Client: A tryptophan sits on a helix at this site, beside a loop carrying neighbouring phenylalanines. The target is an X8 domain-containing protein from flowering plants (Mesangiospermae), and the binder is a nanobody.

The target sequence is: MNFSFHNQWMGASEKFVSHFFKSKLLIYGNMATKCLFKCLGGEFEQWCVADEQIPDDELQMALDWACGKGGANCSSIQPNQPCFNPNTVKDHASFAFNNYFQSFKHQGGSCFFKGAAIITELDPSHGSCQYEFIP

The starting nanobody is: EVQLVESGGGVVQPGGSLRLSCAASGFTISSYIMYWYRQAAGIERELIARISRDGTIEYVDSVKGRFTISRDNSENTMYLQMNSLRAEDTGLYYCAKLDSDDDDVGGPPIWGQGTLVTVSS

In silico complex, binder last:
Amino acid sequence: MNFSFHNQWMGASEKFVSHFFKSKLLIYGNMATKCLFKCLGGEFEQWCVADEQIPDDELQMALDWACGKGGANCSSIQPNQPCFNPNTVKDHASFAFNNYFQSFKHQGGSCFFKGAAIITELDPSHGSCQYEFIP
Amino acid sequence: EVQLVESGGGVVQPGGSLRLSCAASGFTISSYIMYWYRQAAGIERELIARISRDGTIEYVDSVKGRFTISRDNSENTMYLQMNSLRAEDTGLYYCAKLDSDDDDVGGPPIWGQGTLVTVSS
Repeated sequence: MNFSFHNQWMGASEKFVSHFFKSKLLIYGNMATKCLFKCLGGEFEQWCVADEQIPDDELQMALDWACGKGGANCSSIQPNQPCFNPNTVKDHASFAFNNYFQSFKHQGGSCFFKGAAIITELDPSHGSCQYEFIP
Repeated sequence: EVQLVESGGGVVQPGGSLRLSCAASGFTISSYIMYWYRQAAGIERELIARISRDGTIEYVDSVKGRFTISRDNSENTMYLQMNSLRAEDTGLYYCAKLDSDDDDVGGPPIWGQGTLVTVSS
């Protein structure tokens, strides 16, 4: 492992540095593939999810807009529905943001939500909760 | 016509400071929520700060205590004072506004062209 000679650069425990470097290596490989794919005119699948740095009260307001005036289908985040759990504002907002984004991205919709949302290229689906991607 | 023009980017050493400007034309800056974003190479734009119409300010955790957003309504200009800069702050910095504040939260913002900040030894 070459992590120890970069001790000053990383500043982290050996376990954290090893995990981080491994994850970073995987990301860099994917970035090279992305560059080639984008140069040939391809686009990666993208989902719109809540930014975890945004406070719950801000996420709640954007979630309410998405499910209401935004026109997202929020039935799946209701109790006893596939995307209710985890029962957190962040997870519910992520689903609502993505449902809105996928439904309206070609009709003036975006993943902005006053800065409460971010794009991910990793499918956020989990368990019985499926996040759609619409081409 | 609505335009946003960022300026003040440059090359600076770690620990240094820069002040970015976002000059607005075609609208009154205090009538809208204004945003600062940054984009590092190979990464999507990320929110770093915003200032609401009433002057309420929010920062993401990674810049709290180091960056200060402000605006000068007489100059129709927003600013970002960046102190204690780190290599991870390197990127293209954009200001943005929503096209409409209250009716289209999911609609795309209006962006400036960006100003480059490089933090290197």

How do they meet?

Consultant: All structures and outcomes here come from comparing computed models, not from measurement. Numbering runs sequentially along each chain, without an antibody scheme. The tryptophan is target Trp65, and the binder's CDR3 lies against it and along the target loop from Ser110 to Lys114. Each design is compared with the parent, meaning the best so far.

Client: Characterise the effect of Val105 to Phe with Gly106 to Asn.

Consultant: Unfavourable: predicted binding suffers. In the parent's CDR3, Val105 rests against target Trp65, Phe113 and Lys114, while the Gly106 backbone hydrogen-bonds to target Ser110. The variant cannot be placed reliably. Crowding is plausible, but either edit could be responsible.

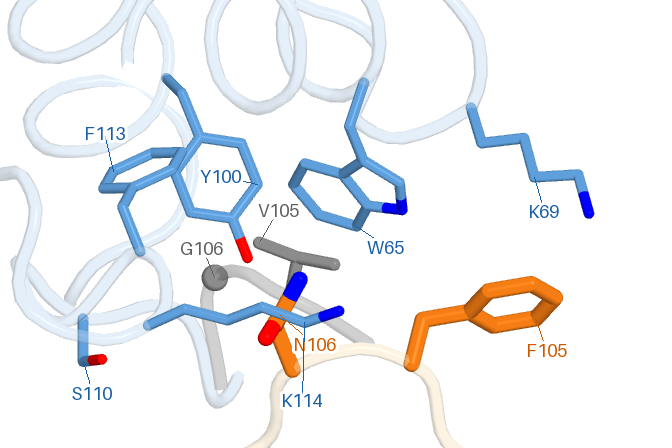
Val105 to Phe and Gly106 to Asn are overlaid on the parent's pose, with old side chains gray, new ones orange and target residues, including Trp65, Ser110 and Phe113, blue. Each close-up shows one of several predicted models, with close polar atoms joined by dashes; a bond that most other predictions lack is treated as absent in the text.

Client: Is binding worse or better with Leu98 to Phe?

Consultant: Worse, as modelled. Leu98, in CDR3, nestles against target Phe112 and Lys114. No dependable arrangement emerges with Phe, so I can only infer that a rigid ring fits this space poorly.

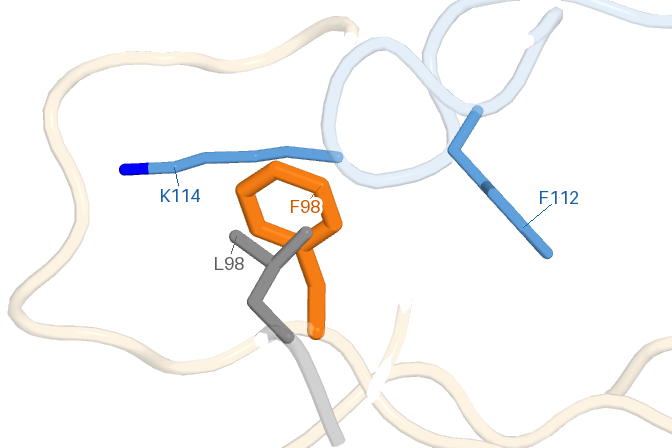
Leu98 to Phe is shown with target Phe112 and Lys114.

Client: Does Tyr35 to Trp with Leu98 to Phe compromise recognition?

Consultant: Yes, predicted recognition is compromised. Tyr35, in CDR1, shares target Phe112 and Lys114 with binder Leu98. Enlarging both leaves the binding mode uncertain, and Trp evidently does not rescue Phe98.

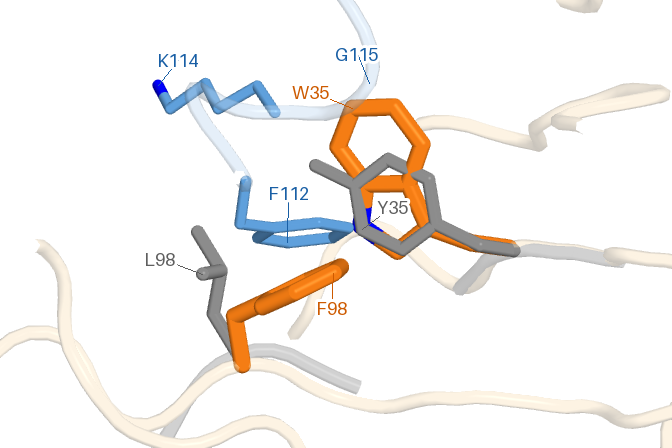
Tyr35 to Trp and Leu98 to Phe are overlaid on the parent's pose near target Phe112, Lys114 and Gly115.

Client: Would Gly106 to Asp be a gain or a loss?

Consultant: A predicted loss. Gly106 holds its backbone against target Ser110, and the Asp variant has no trustworthy placement. Glycine permits close approach and unusual backbone angles, either of which may matter here.

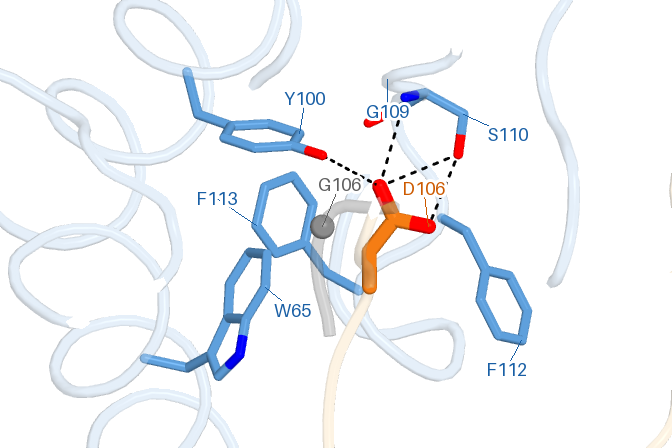
Gly106 to Asp appears with target Trp65, Tyr100 and Ser110.

Client: With Val105 to Pro and Gly107 to Ala, would the nanobody lose grip?

Consultant: No, its grip is expected to tighten, and both edits carry forward. Pro105 keeps valine's contacts with target Trp65, Phe113 and Lys114, including the backbone hydrogen bond to Phe113. Ala107 retains the backbone bond to target Ser110, and binder Asp104 gains contact with Trp65. Both edits restrict backbone motion and may pre-shape CDR3, though their shares are not separable.

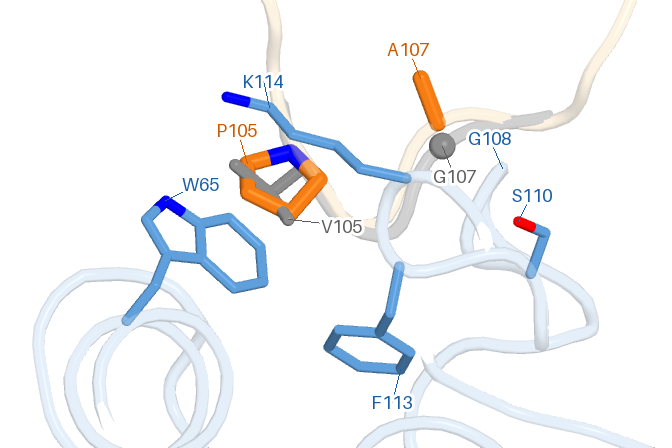
Val105 to Pro and Gly107 to Ala are shown with target Trp65, Ser110 and Phe113.

Client: So if I introduce Tyr35 to Ile, does binding go down?

Consultant: Yes, predicted binding drops sharply. The tyrosine lies against target Phe112 and Lys114, whereas Ile yields no convincing complex. A shorter, branched side chain probably cannot cover the same surface.

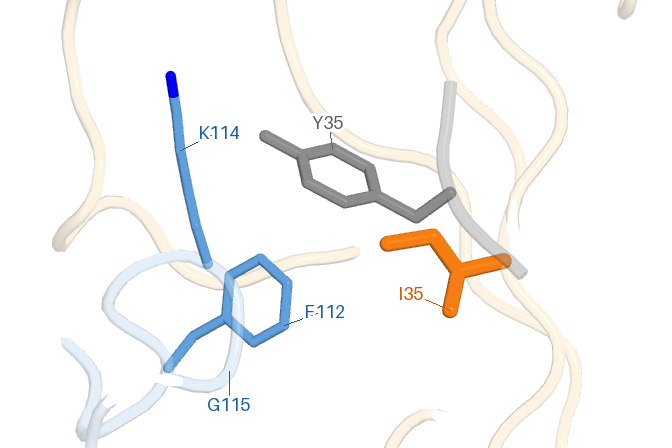
Tyr35 to Ile appears beside target Phe112, Lys114 and Gly115.

Client: What is the effect of Leu98 to Met with Asp103 to Glu?

Consultant: Favourable: modelled binding improves, and this becomes the parent. Met98 keeps leucine's contacts with target Phe112 and Lys114. In CDR3, Asp103 has a backbone hydrogen bond to that lysine, while the longer Glu forms a salt bridge with it. Elsewhere, binder Ile43 meets target Met31, binder Asp61 hydrogen-bonds to target Gln53, and binder Ile33 leaves Lys114. Methionine's flexibility or the charge pairing could explain the gain.

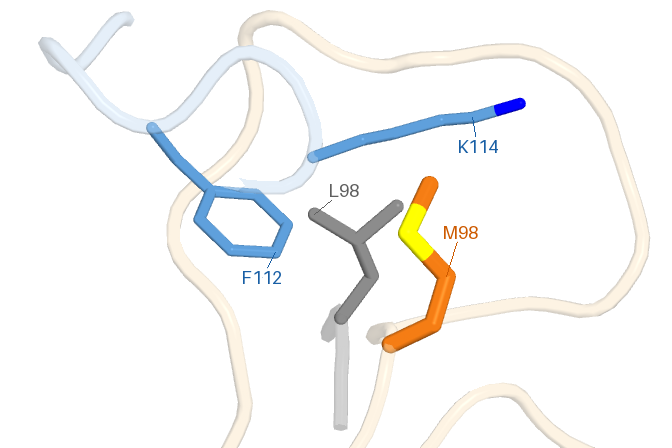
Leu98 to Met is shown with target Phe112 and Lys114.

Client: Is binding worse or better with Gly106 to Tyr and Pro108 to Thr?

Consultant: Far worse, by prediction. Both original CDR3 residues engage target Ser110, glycine through hydrogen bonds and proline through packing. The variant's position is unresolved; added bulk, lost rigidity or both may disturb the loop.

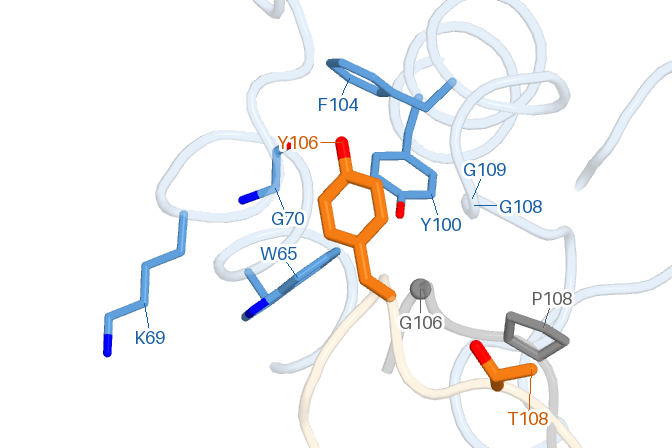
Gly106 to Tyr and Pro108 to Thr are overlaid on the parent's pose near target Trp65, Tyr100 and Gly109.

Client: Does Met98 to Phe with Pro105 to Glu compromise recognition?

Consultant: Yes, severely in the prediction, which offers no reliable complex. Met98 lies against target Phe112 and Lys114, where Phe already fares poorly. Glu105 would also put a charge where proline meets target Trp65 and Phe113, plausibly a further cost.

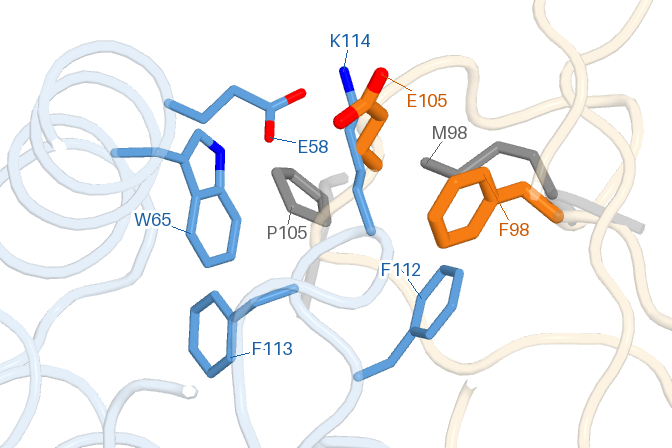
Met98 to Phe and Pro105 to Glu are overlaid on the parent's pose near target Trp65, Phe112 and Lys114.

Client: Would Pro105 to Met with Gly106 to Ile be a gain or a loss?

Consultant: A large computed loss. The parent pairs these backbones with target Phe113 and Ser110, and the variant's contacts are uncertain. Removing proline's constraint while adding a branched neighbour may spoil that pairing.

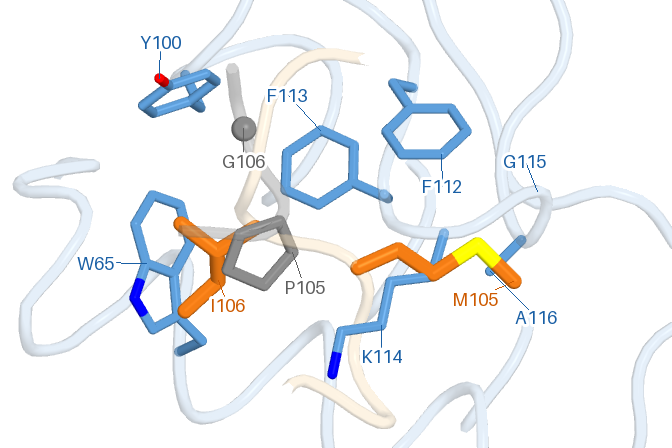
Pro105 to Met and Gly106 to Ile are overlaid on the parent's pose near target Trp65, Tyr100 and Phe113.

Client: Would a design with Pro105 to Phe and Pro108 to Phe lose grip?

Consultant: Yes, its predicted grip loosens. Phe105 reaches target Met61 and Ala62 as well as proline's partners, and Phe108 adds target Gly108 and Gly109 to its Ser110 contact. However, the backbone bond to target Phe113 disappears, as do binder Gly106's bonds to Ser110. The extra packing apparently cannot repay them, even though binder Glu58 also moves clear of the like-charged target Glu58.

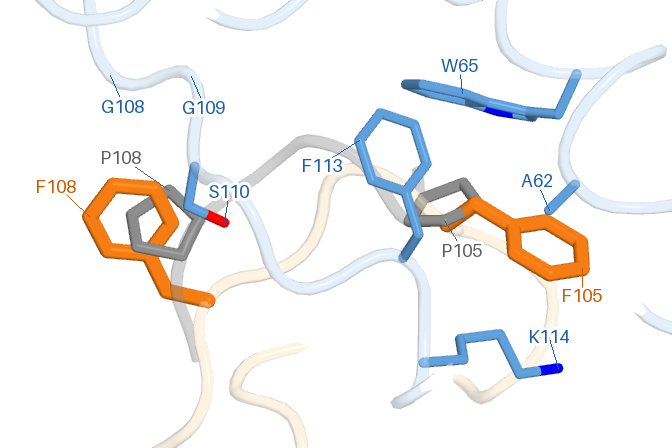
Pro105 to Phe and Pro108 to Phe appear with target Ala62, Trp65, Gly109 and Ser110.

Client: If I introduce Met98 to Glu, does binding go down?

Consultant: No, predicted binding holds about steady, and the parent keeps Met. Glu trades packing against target Phe112 and Lys114 for a salt bridge to that lysine. The binder shifts, and its Ile43 leaves target Met31, so gains and losses may cancel.

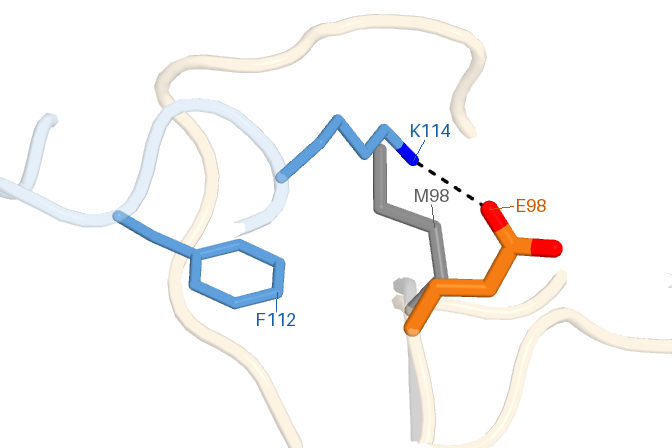
Met98 to Glu is shown with target Phe112 and Lys114.

Client: How would you characterise Glu58 to Tyr with Ala107 to Gly?

Consultant: Neutral: computed binding is essentially unaltered, and neither edit is kept. In CDR2, Tyr58 replaces an acid near target Glu58 and settles against target Gln53 and Ile54. Gly107 still bonds to target Ser110, while binder Asp61 replaces Val60 in packing against Gln53. A looser CDR3 might offset a benefit from the ring, but this pair cannot establish that.

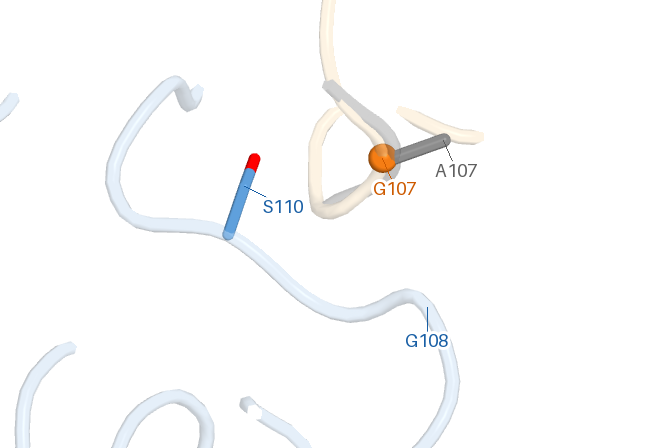
Ala107 to Gly appears with target Gly108 and Ser110.

Client: Is binding worse or better with Asp104 to Met and Gly106 to Ala?

Consultant: Much worse, as modelled, with no credible placement. Asp104 only grazes target Trp65 and Tyr100, whereas Gly106 bonds to target Ser110. I suspect even a methyl group is unwelcome at 106, although Met104 may contribute.

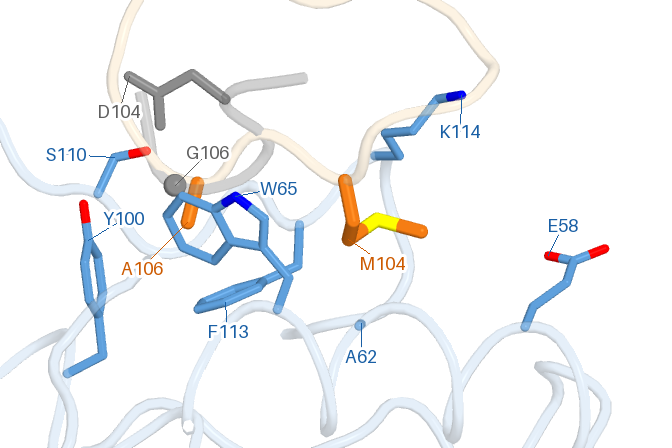
Asp104 to Met and Gly106 to Ala are shown with target Trp65, Tyr100 and Ser110.

Client: Does Pro105 to Ser with Ala107 to Ser compromise recognition?

Consultant: Yes, predicted recognition suffers badly. Pro105 offers a nonpolar ring to target Trp65 and Phe113, and Ala107 bonds through its backbone to target Ser110. Where the serines would sit is unclear, but lost packing and stiffness are plausible causes.

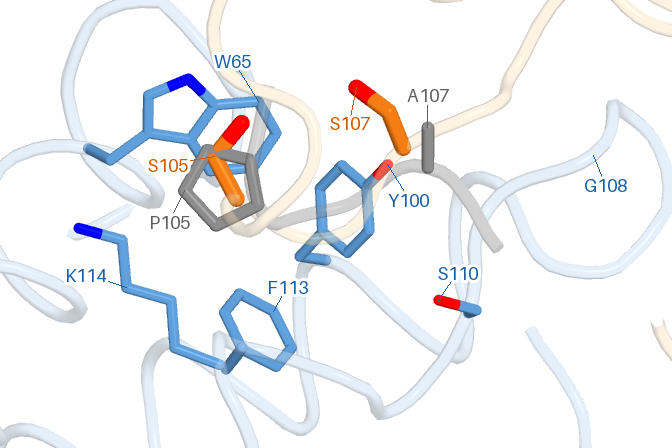
Pro105 to Ser and Ala107 to Ser appear with target Trp65, Ser110 and Phe113.

Client: Would Glu58 to Phe be a gain or a loss?

Consultant: A predicted gain, and it carries forward. Phe lies against target Gln53 and Ile54 and removes the like charge near target Glu58. Together these seem to outweigh binder Arg50 losing its hydrogen bond to the target Lys114 backbone. Tyr reaches the same residues, so its neutral result may reflect its hydroxyl or the accompanying Ala107 to Gly.

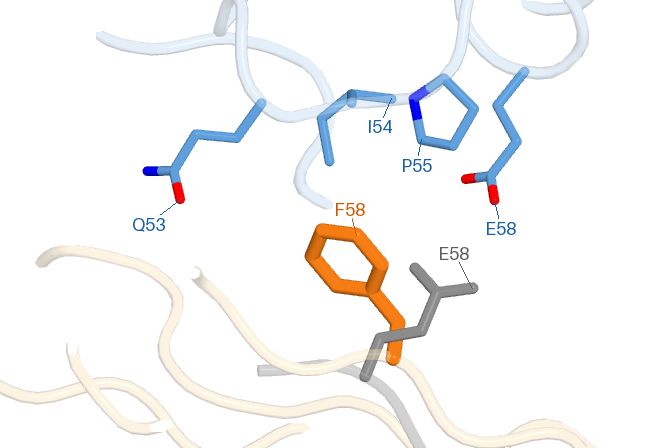
Binder Glu58 to Phe is shown with target Gln53, Ile54, Pro55 and Glu58.

Client: With Tyr35 to Gln and Gly106 to Met, would the binder lose grip?

Consultant: Yes, its modelled grip loosens greatly. Gln35 swaps packing against target Phe112 and Lys114 for a hydrogen bond to the lysine's backbone. Met106 touches target Ser110 and the surrounding aromatics but lacks glycine's hydrogen bonds. The binder shifts, gaining contacts with target Ile54 and Lys114, while its Tyr37 leaves target Phe112 and its Glu44 leaves target Gln46 and Ile119. The new contacts appear to be poor substitutes.

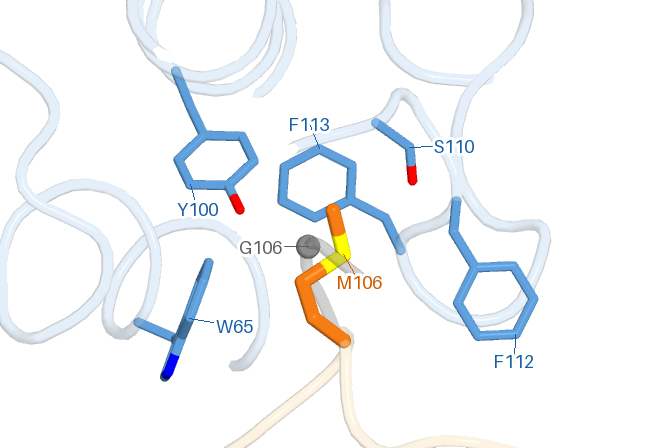
Gly106 to Met appears with target Trp65, Tyr100, Ser110, Phe112 and Phe113.

Client: If I introduce Pro105 to Leu and Gly106 to Leu, does binding go down?

Consultant: Yes, predicted binding falls steeply. Leu105 touches target Trp65 and Phe113, and Leu106 touches target Trp65 and Tyr100. Yet their backbones no longer bond to target Phe113 and Ser110, and binder Asp104 loses Trp65. Hydrophobic bulk again seems unable to replace backbone pairing.

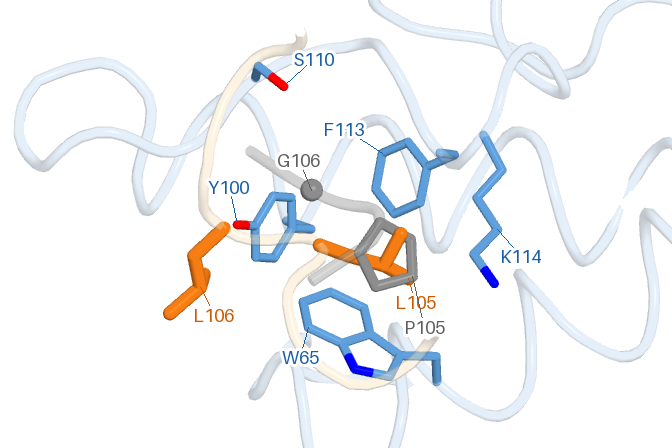
Pro105 to Leu and Gly106 to Leu are shown with target Trp65, Tyr100, Ser110 and Phe113.

Client: Which design ranks highest overall?

Consultant: The one combining Glu58 to Phe, Leu98 to Met, Asp103 to Glu, Val105 to Pro and Gly107 to Ala. It is predicted to bind far better than the start, with a confidently modelled interface.

Its sequence is: EVQLVESGGGVVQPGGSLRLSCAASGFTISSYIMYWYRQAAGIERELIARISRDGTIFYVDSVKGRFTISRDNSENTMYLQMNSLRAEDTGLYYCAKMDSDDEDPGAPPIWGQGTLVTVSS

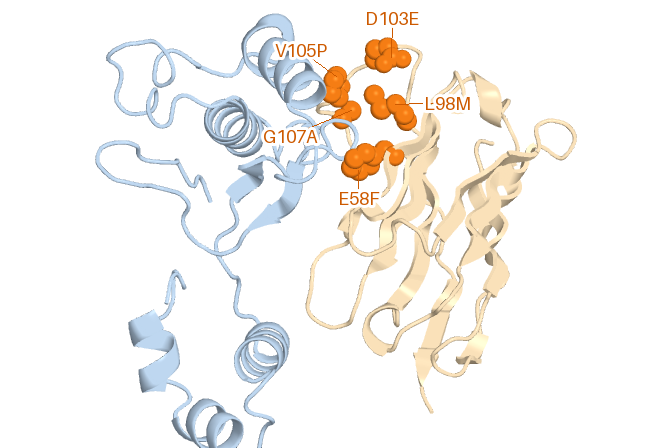
The whole complex shows the target in pale blue and the binder in pale orange, with side chains that differ from the start as orange spheres.

Client: What does this target want from a binder?

Consultant: The predictions favour a compact CDR3 that pairs its backbone with target Ser110 and Phe113. That means Pro105, Gly106 and Ala107, followed by Pro108 and Pro109 against target Ser110 and Phe112. Around Phe112 and target Lys114, they favour binder Tyr35 and a flexible, non-aromatic residue such as Met98, with Tyr37 in support; Glu103 offers a salt bridge, though its own benefit is not isolated. In CDR2, they favour Phe58 against target Gln53 and Ile54, while binder Arg50 pairs with target Glu58.

They argue against Phe at binder position 98, Ile at 35, and bulk that sacrifices backbone hydrogen bonds. Large or polar replacements at 105 fare poorly, though always alongside another edit. Every design replacing Gly106 ranks lower, with only Asp assessed alone, so the predictions favour leaving that position without a side chain.